Designing a nanobody against the ribonuclease VapC

The target is the bacterial ribonuclease VapC: MTPERVVLDTNIVIDLLKKVPAVVERFLALMEAQTRFLICPLVVAEVYAGAFKREYKDIEALFDLCQRIDMDSDTGRIAGLYANQYGKAYQGISLEDYVLAATARTQRCPLWTHNRKHYPMDDIALLLA

The starting nanobody, numbered sequentially rather than by an antibody scheme, is: QVQLVETGGGLVQPGGSLRLSCTASGFTFSNYIMRWVRQAPGKGLEWLSGILGNGLLTTYADSVKGRFTISRDNAKNTLYLQMNSLQPDDTAVYFCAAKGVRRGNKSSPEARLVYWGQGTQVTVSS

In silico complex, binder last:
Amino acid sequence: MTPERVVLDTNIVIDLLKKVPAVVERFLALMEAQTRFLICPLVVAEVYAGAFKREYKDIEALFDLCQRIDMDSDTGRIAGLYANQYGKAYQGISLEDYVLAATARTQRCPLWTHNRKHYPMDDIALLLA
Amino acid sequence: QVQLVETGGGLVQPGGSLRLSCTASGFTFSNYIMRWVRQAPGKGLEWLSGILGNGLLTTYADSVKGRFTISRDNAKNTLYLQMNSLQPDDTAVYFCAAKGVRRGNKSSPEARLVYWGQGTQVTVSS
């Protein structure tokens, strides 16, 4: 089960930067299978918000292995509709989570995340560690 | 005329160390994931370790974690394997392999190519 493309959640990017072995092994296996790794502007922002200047070189080295994608207004609309649909039943889900789900939906590919509980929608696939 | 040449093998006593080198030519070395693989007598191939083209990430099989260290010097087109605490069951022919991957958003014809070296013998014996 090797997807052609996968959207990365922030927690996966952070684990790669921290060199968490299981995530690194999975990432290299997917690269060898020619998987494209997609990162959206939200993930970029979250990674840099937590970064020290000494980490910038490694962050850019990881992002250069990925396809940087933009967020359009249609993706934003989908994220808002997810928040409306799931927000009352699932109190711990952030708008950022809904943006990642909407990104996976519009890109028609799985979202790689550790956070299954934050993605109750059934119209996207998850790649779980 | 791609070429991968392994060197540094030999006979070593249990507990000893060796450093293997793999020198590459004929391709853009930094565009390739590099791996070390070994084949013990009478056995199949065992994947040991891998390293990204830019060196950022490395992996190891459980059988060698903590004892072996993969590294690369892209300026010298050379891959390394530092092997410490060698035991008789590490006896094998060691191969380096190169697999091309895409770079960023670009498609690459090289992404499907795999190259292998001819191997270097490591023998661990008292």
């Amino acid at each position: 089960m090797t997807p052609e493309r996968v959207v990365l959640d922030t927690n996966i990017v952070i684990d790669l930067l921290k060199k968490v072995p299981a995530v690194v092994e999975r990432f290299l296996a997917l690269m060898e299978a020619q998987t494209r790794f997609l990162i959206c502007p939200l993930v970029v922002a979250e990674v840099y918000a937590g970064a020290f200047k000494r980490e910038y070189k490694d962050i850019e080295a990881l992002f250069d292995l990925c396809q940087r994608i933009d967020m359009d207004s249609d993706t934003g609309r989908i994220a808002g509709l997810y928040a409306n649909q799931y927000g009352k039943a699932y109190q711990g889900i952030s708008l950022e989570d809904y943006v990642l789900a909407a990104t996976a939906r519009t890109q028609r590919c799985p979202l790689w995340t550790h956070n299954r509980k934050h993605y109750p929608m059934d119209d996207i696939a998850l790649l779980l560690a | 005329q791609v070429q991968l040449v392994e060197t540094g093998g030999g006979l070593v006593q249990p507990g000893g160390s060796l450093r293997l080198s793999c020198t590459a030519s004929g391709f853009t070395f930094s565009n390739y994931i590099m791996r070390w693989v070994r084949q013990a007598p009478g056995k199949g191939l065992e994947w040991l370790s891998g390293i990204l083209g830019n060196g950022l990430l490395t992996t190891y099989a459980d059988s060698v974690k903590g004892r072996f260290t993969i590294s690369r010097d892209n300026a010298k087109n050379t891959l390394y394997l530092q092997m410490n605490s060698l035991q008789p069951d590490d006896t094998a022919v060691y191969f380096c392999a190169a697999k091309g991957v895409r770079r960023g958003n670009k498609s690459s014809p090289e992404a499907r190519l795999v190259y292998w070296g001819q191997g270097t013998q490591v023998t661990v014996s008292s």

All structures and effects on binding here are a prediction model's presumably sensible guesses, not measurements.

What happens with tryptophan in place of Leu52, in the binder's CDR2? Predicted affinity decreases sharply, and the starting design remains the parent. The leucine rests against the target's helical residues Leu28 and Met31, whereas the mutant cannot be placed reliably on the target. Tryptophan is hydrophobic too, but probably too bulky for this spot.

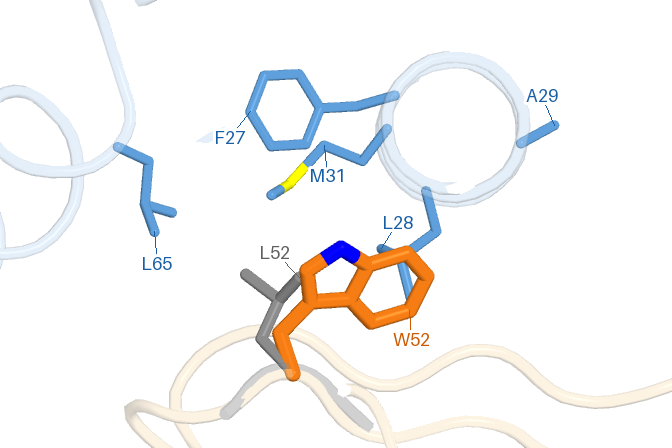
Tryptophan (orange) in place of Leu52 (gray), laid onto the parent's pose, with target residues Phe27, Leu28, Met31 and Leu65 in blue. In every panel, a dashed line is a polar contact in that particular model; some don't hold up in repeat predictions, and the text doesn't count them.

How about proline in place of Arg102, in CDR3? This is predicted to boost binding greatly, and the mutant becomes the parent. The arginine holds its positive charge near the target's Arg36. Proline lies against both Gln34 and Arg36, presumably keeping the contact without the repulsion. The binder's Asn54 also reaches target Leu65, and its Asn105 hydrogen-bonds to the backbone of target Arg68, although its Ala111 loses a backbone bond to Gln34.

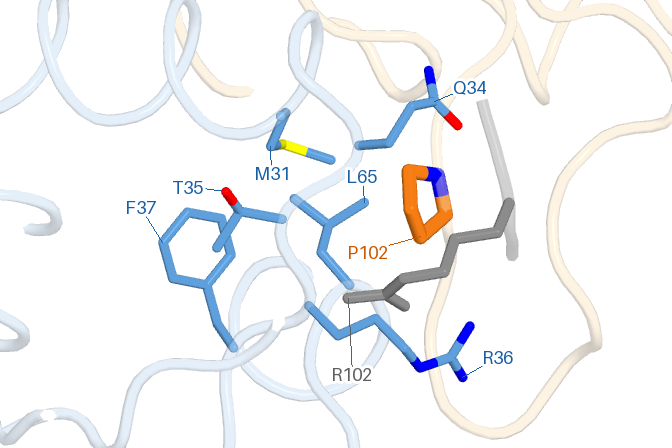
Proline in place of Arg102, near target residues Met31, Gln34 and Arg36.

Does isoleucine in place of Leu57, in CDR2, make a difference? It does: the mutant comes out behind in the prediction. Both side chains touch the target's Lys19, Val24 and Phe27, but only leucine reaches Leu28. The binder's Thr59 also loses touch with target Val24 and Glu25. Isoleucine branches closer to the backbone, a shape that seems to fit this surface less well.

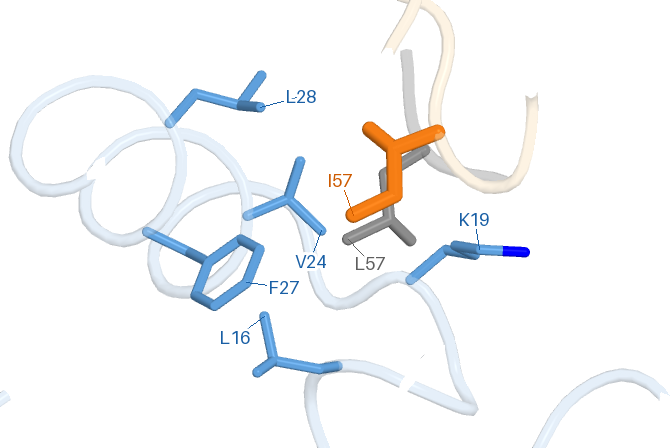
Isoleucine in place of Leu57, with target residues Lys19, Val24, Phe27 and Leu28.

What if valine in place of Thr58 comes with arginine in place of Gly100 and histidine in place of Gly104? The modelled interaction gets much weaker. Binder position 58 still only grazes target Val24, and position 100 keeps its backbone hydrogen bond to target Gln34. Position 104 stays bonded to target Arg36 but loses its backbone pairing with target Asp64 and Leu65. Glycine's flexibility may allow that pairing, though no one mutation can be blamed.

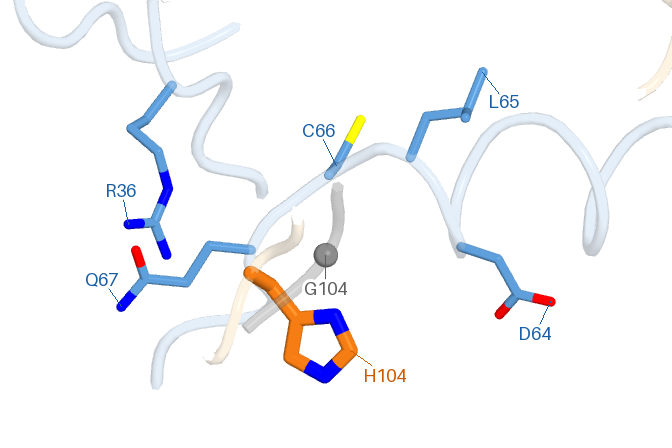
Histidine in place of Gly104, beside target residues Arg36, Asp64 and Leu65.

What does lysine in place of Thr59 do in CDR2? It is predicted to impair binding severely. Threonine sits against the target's Val24 and Glu25, and lysine might be expected to pair with that glutamate, yet the mutant has no dependable binding position. Perhaps a long side chain cannot fit so close to the helix.

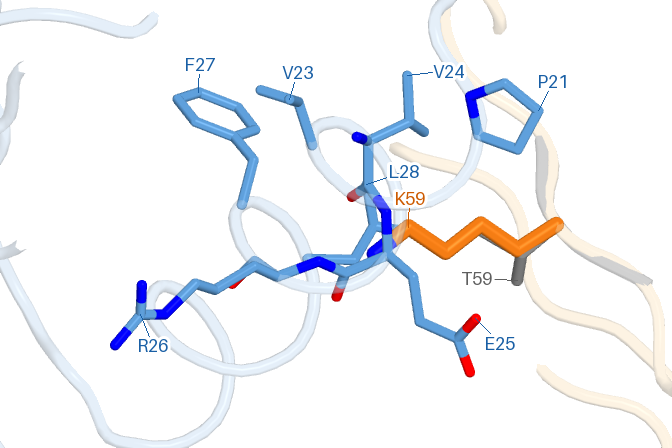
Lysine in place of Thr59, overlaid on the parent's pose near target Val24, Glu25 and Leu28.

Does valine in place of Lys106, in CDR3, change anything? Predicted affinity stays about the same, and the parent is kept. The lysine's backbone hydrogen-bonds to target Arg36, which valine merely brushes. Elsewhere, the binder's Leu57 gains contact with target Leu16, while its Asn54 and Asn105 let go of target Leu65 and Arg68. The lysine side chain appears dispensable.

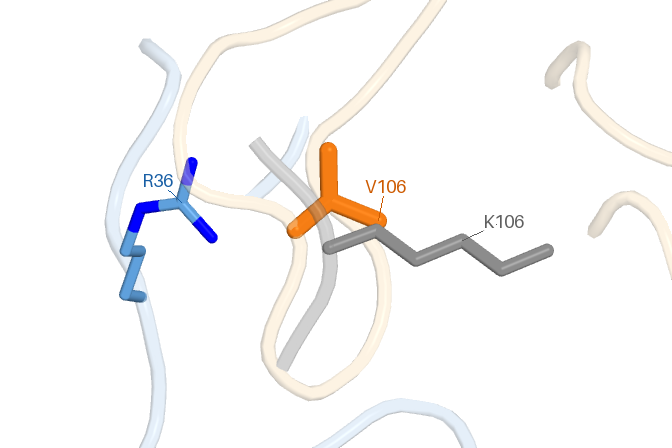
Valine in place of Lys106, with the target's Arg36.

And next door, threonine in place of Ser107? The mutant comes out about level in the prediction and is not carried forward. Serine hardly reaches target Arg36, whereas threonine forms a hydrogen bond with it. A new hydrogen bond need not bring a net gain, possibly because both partners give up bonds to water.

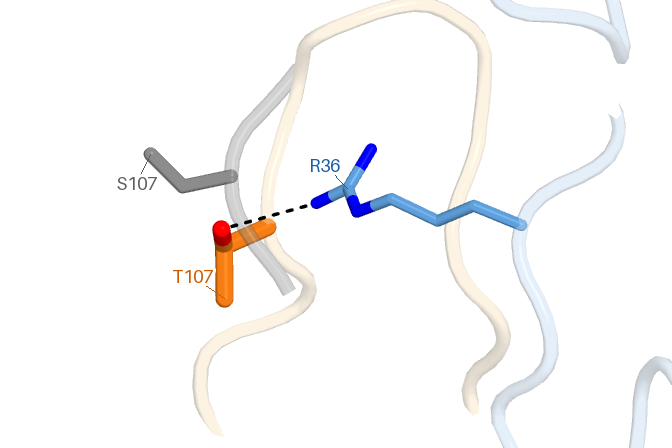
Threonine in place of Ser107, with the target's Arg36.

How does phenylalanine in place of Thr59 fare? It falls far behind in the prediction. Threonine's contact with target Val24 and Glu25 gives way to a complex too uncertain to interpret. Since an aromatic ring and a charged lysine fare alike here, size is a likelier cause than charge.

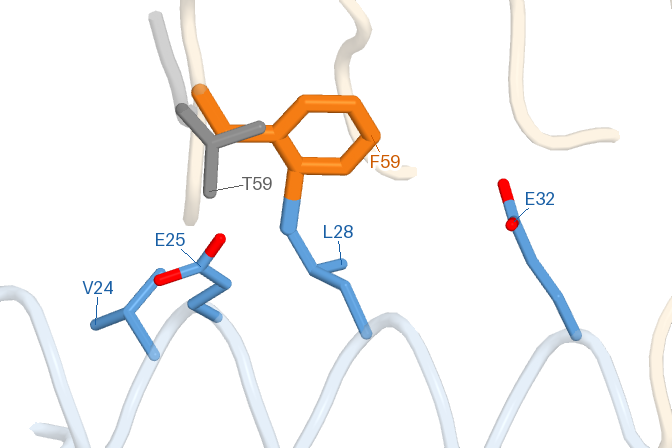
Phenylalanine in place of Thr59, near target residues Val24, Glu25, Leu28 and Glu32.

What comes of combining tryptophan in place of Ile51, phenylalanine in place of Leu56 and leucine in place of Arg112? Predicted affinity decreases steeply. Binder position 51 loses its faint contact with target Leu28, and position 112 has no lasting contact either way. The binder's Phe56 reaches target Leu17 but gives up Ala61, and its Asn54 parts from target Ala61 and Leu65. Larger rings may displace CDR2, but the mutations' effects cannot be separated.

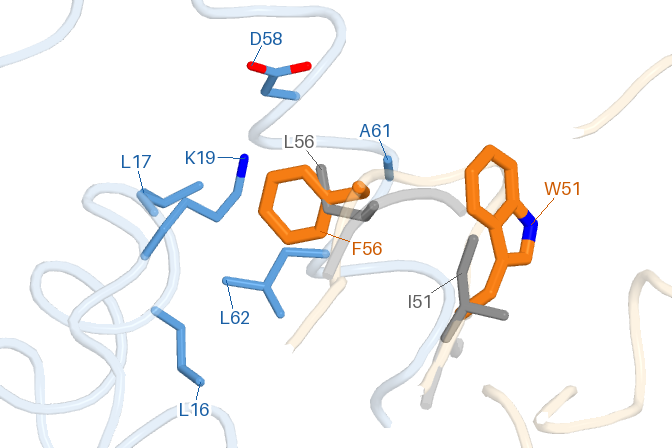
Phenylalanine in place of Leu56 and tryptophan in place of Ile51, with target Leu17, Lys19, Asp58, Ala61 and Leu62.

What about glutamine in place of Pro102? This is predicted to diminish binding. Glutamine keeps proline's contacts with target Gln34 and Arg36 and even adds hydrogen bonds to them. However, the binder's Gly104 loses its backbone bond with target Asp64, and its Asn54 leaves target Leu65. Glutamine is uncharged too, so proline probably offers more than the removal of charge, perhaps by stiffening the loop.

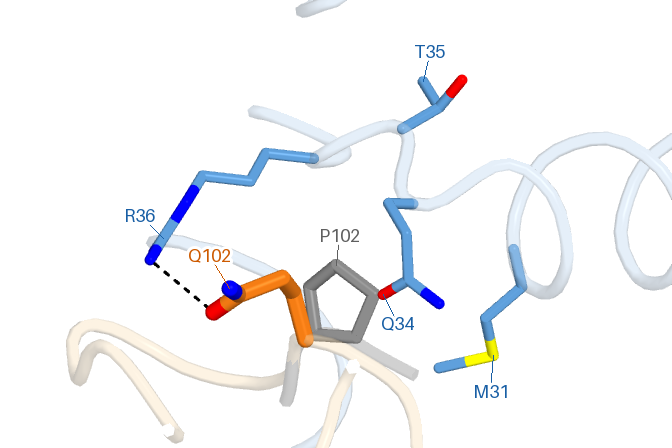
Glutamine in place of Pro102, beside target residues Gln34, Thr35 and Arg36.

What is the effect of tyrosine in place of each of Asn54, Lys99 and Asn105? The modelled interaction gets far weaker. In the parent, these asparagines hydrogen-bond to the target backbone at Ala61 and Arg68, and the lysine leans on target Glu32. No trustworthy arrangement emerges for the mutant. Large rings may be poor substitutes for these polar side chains, though which mutation matters most is unknown.

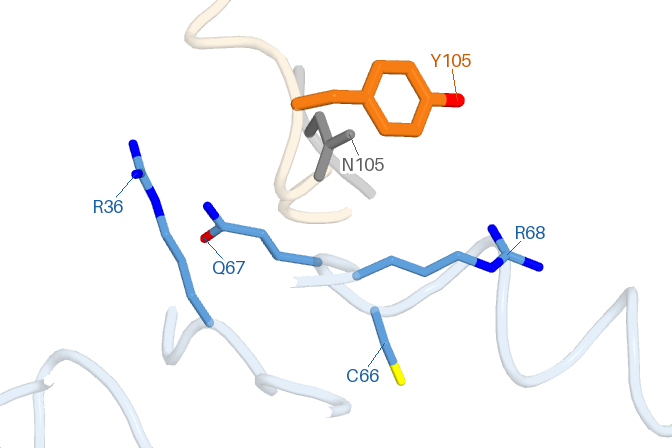
Tyrosine in place of Asn105, with target residues Arg36, Cys66, Gln67 and Arg68.

How does the binder respond to asparagine in place of Leu56? Its predicted affinity decreases greatly. Leucine nestles against the target's helical Asp58, Ala61 and Leu62 while its backbone bonds to target Lys19, but the mutant's placement is uncertain. Asparagine is similar in size and polar, which suggests that this patch needs a hydrophobic partner.

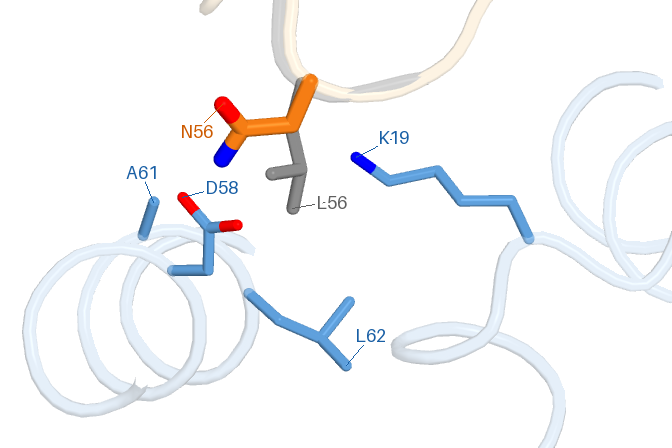
Asparagine in place of Leu56, laid onto the parent's pose among target Lys19, Asp58, Ala61 and Leu62.

What follows from phenylalanine in place of Ile51, tyrosine in place of Arg103 and glycine in place of Ser108? Together they are predicted to impair binding heavily. Binder position 103 still touches target Leu65, while positions 51 and 108 lose their slight contacts with target Leu28 and Arg36. The binder's Thr59 also comes away from target Val24 and Glu25. Both mutants with an aromatic residue at position 51 fare poorly, but neither isolates it.

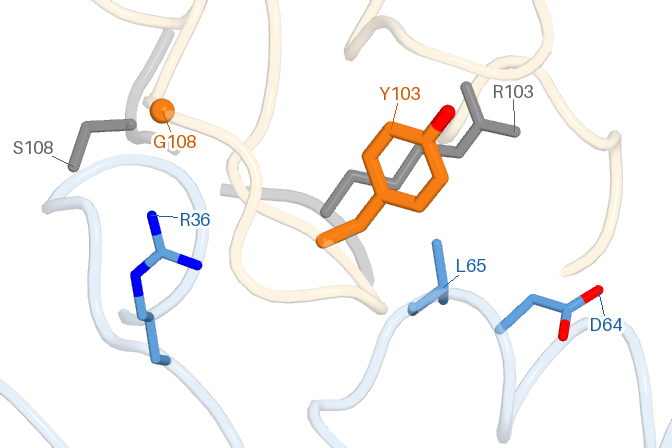
Tyrosine in place of Arg103 and glycine in place of Ser108, with target Arg36, Asp64 and Leu65.

Does glycine in place of Arg112, in CDR3, matter? Yes, predicted affinity increases greatly, and this mutant becomes the parent. Arginine has no stable contact with the target, but glycine's backbone hydrogen-bonds to target Gln34. Leucine made no such bond in the earlier combination, so glycine's flexibility or small size may let the loop approach. The binder's Ile33, Leu57 and Lys99 add contacts with target Met31, Leu16 and the Glu32 backbone respectively, though its Leu52 leaves Met31 and its Gly104 releases target Asp64.

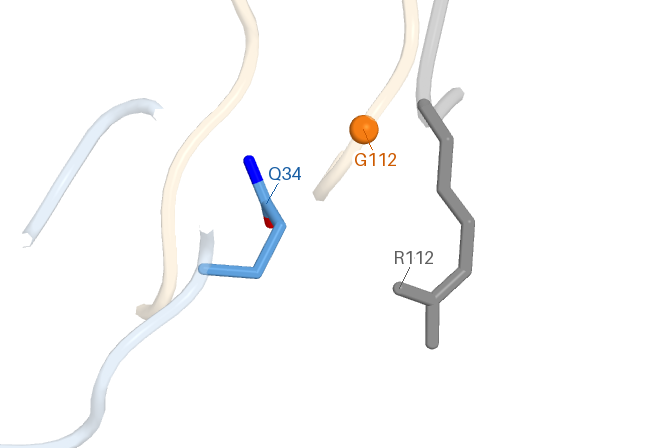
Glycine in place of Arg112, with the target's Gln34.

Where does asparagine in place of Lys99, also in CDR3, lead? The modelled interaction is essentially unchanged, so lysine stays. Both residues lie against target Glu32. Lysine hydrogen-bonds to its backbone, and asparagine makes its own hydrogen bond to the same residue, in what looks like an even exchange.

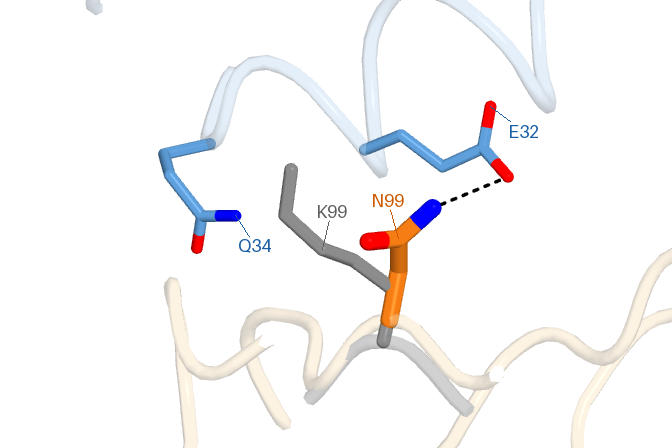
Asparagine in place of Lys99, near target residues Glu32 and Gln34.

What happens with phenylalanine in place of Tyr32, alanine in place of Leu52 and aspartate in place of Val114? The mutant comes out ahead in the prediction, and all three mutations are kept. Binder positions 32, in CDR1, and 114, in CDR3, have no persistent target contact before or after. Alanine keeps leucine's contact with target Leu65 but gives up Phe27 and Leu28, while the backbones of the binder's Gly104 and Lys106 gain hydrogen bonds to target Arg36. A smaller residue may let the loops settle differently, but the contacts do not show which mutation is responsible.

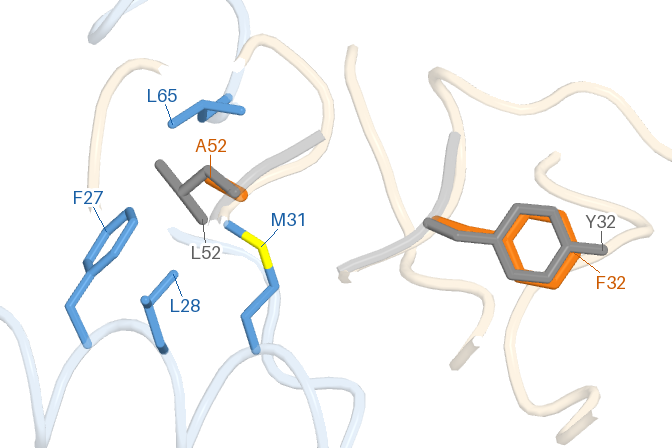
Alanine in place of Leu52 and phenylalanine in place of Tyr32, with target Phe27, Leu28, Met31 and Leu65.

This mutant is the best design overall, far ahead of the start in the prediction. It carries Phe32, Ala52, Pro102, Gly112 and Asp114, and its sequence is: QVQLVETGGGLVQPGGSLRLSCTASGFTFSNFIMRWVRQAPGKGLEWLSGIAGNGLLTTYADSVKGRFTISRDNAKNTLYLQMNSLQPDDTAVYFCAAKGVPRGNKSSPEAGLDYWGQGTQVTVSS

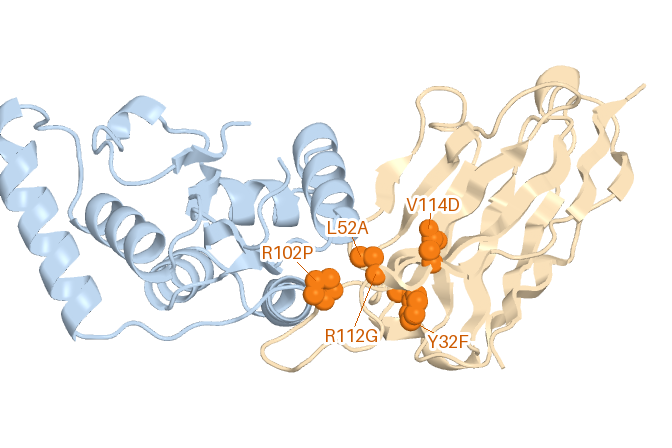
The whole final complex, with the target pale blue, the binder pale orange and the side chains that differ from the start as orange spheres.

So what does VapC want from a binder? Against its helices, the predictions favor a CDR2 with modestly sized, largely hydrophobic side chains: Leu56 on target Ala61 and Leu62, Leu57 on target Val24, Phe27 and Leu28, and a compact Thr59 beside target Val24 and Glu25. Position 52 accepts leucine or, at least in combination, alanine. Around this core, the binder's Asn54 bonds to the target backbone at Ala61, its Ile33 covers target Met31 and Glu32, and its Arg35 forms a salt bridge with that glutamate.

Near the target's Gln34 and Arg36, the predictions favor a CDR3 that hydrogen-bonds largely through its backbone, with proline at 102, glycine at 112 and, less certainly, glycines at 100 and 104. They disfavor arginine at 102, tryptophan at 52, large side chains at 59, polar asparagine at 56 and isoleucine at 57. Extra hydrogen bonds alone do not ensure better predicted binding, and the shape of the loop seems to matter at least as much.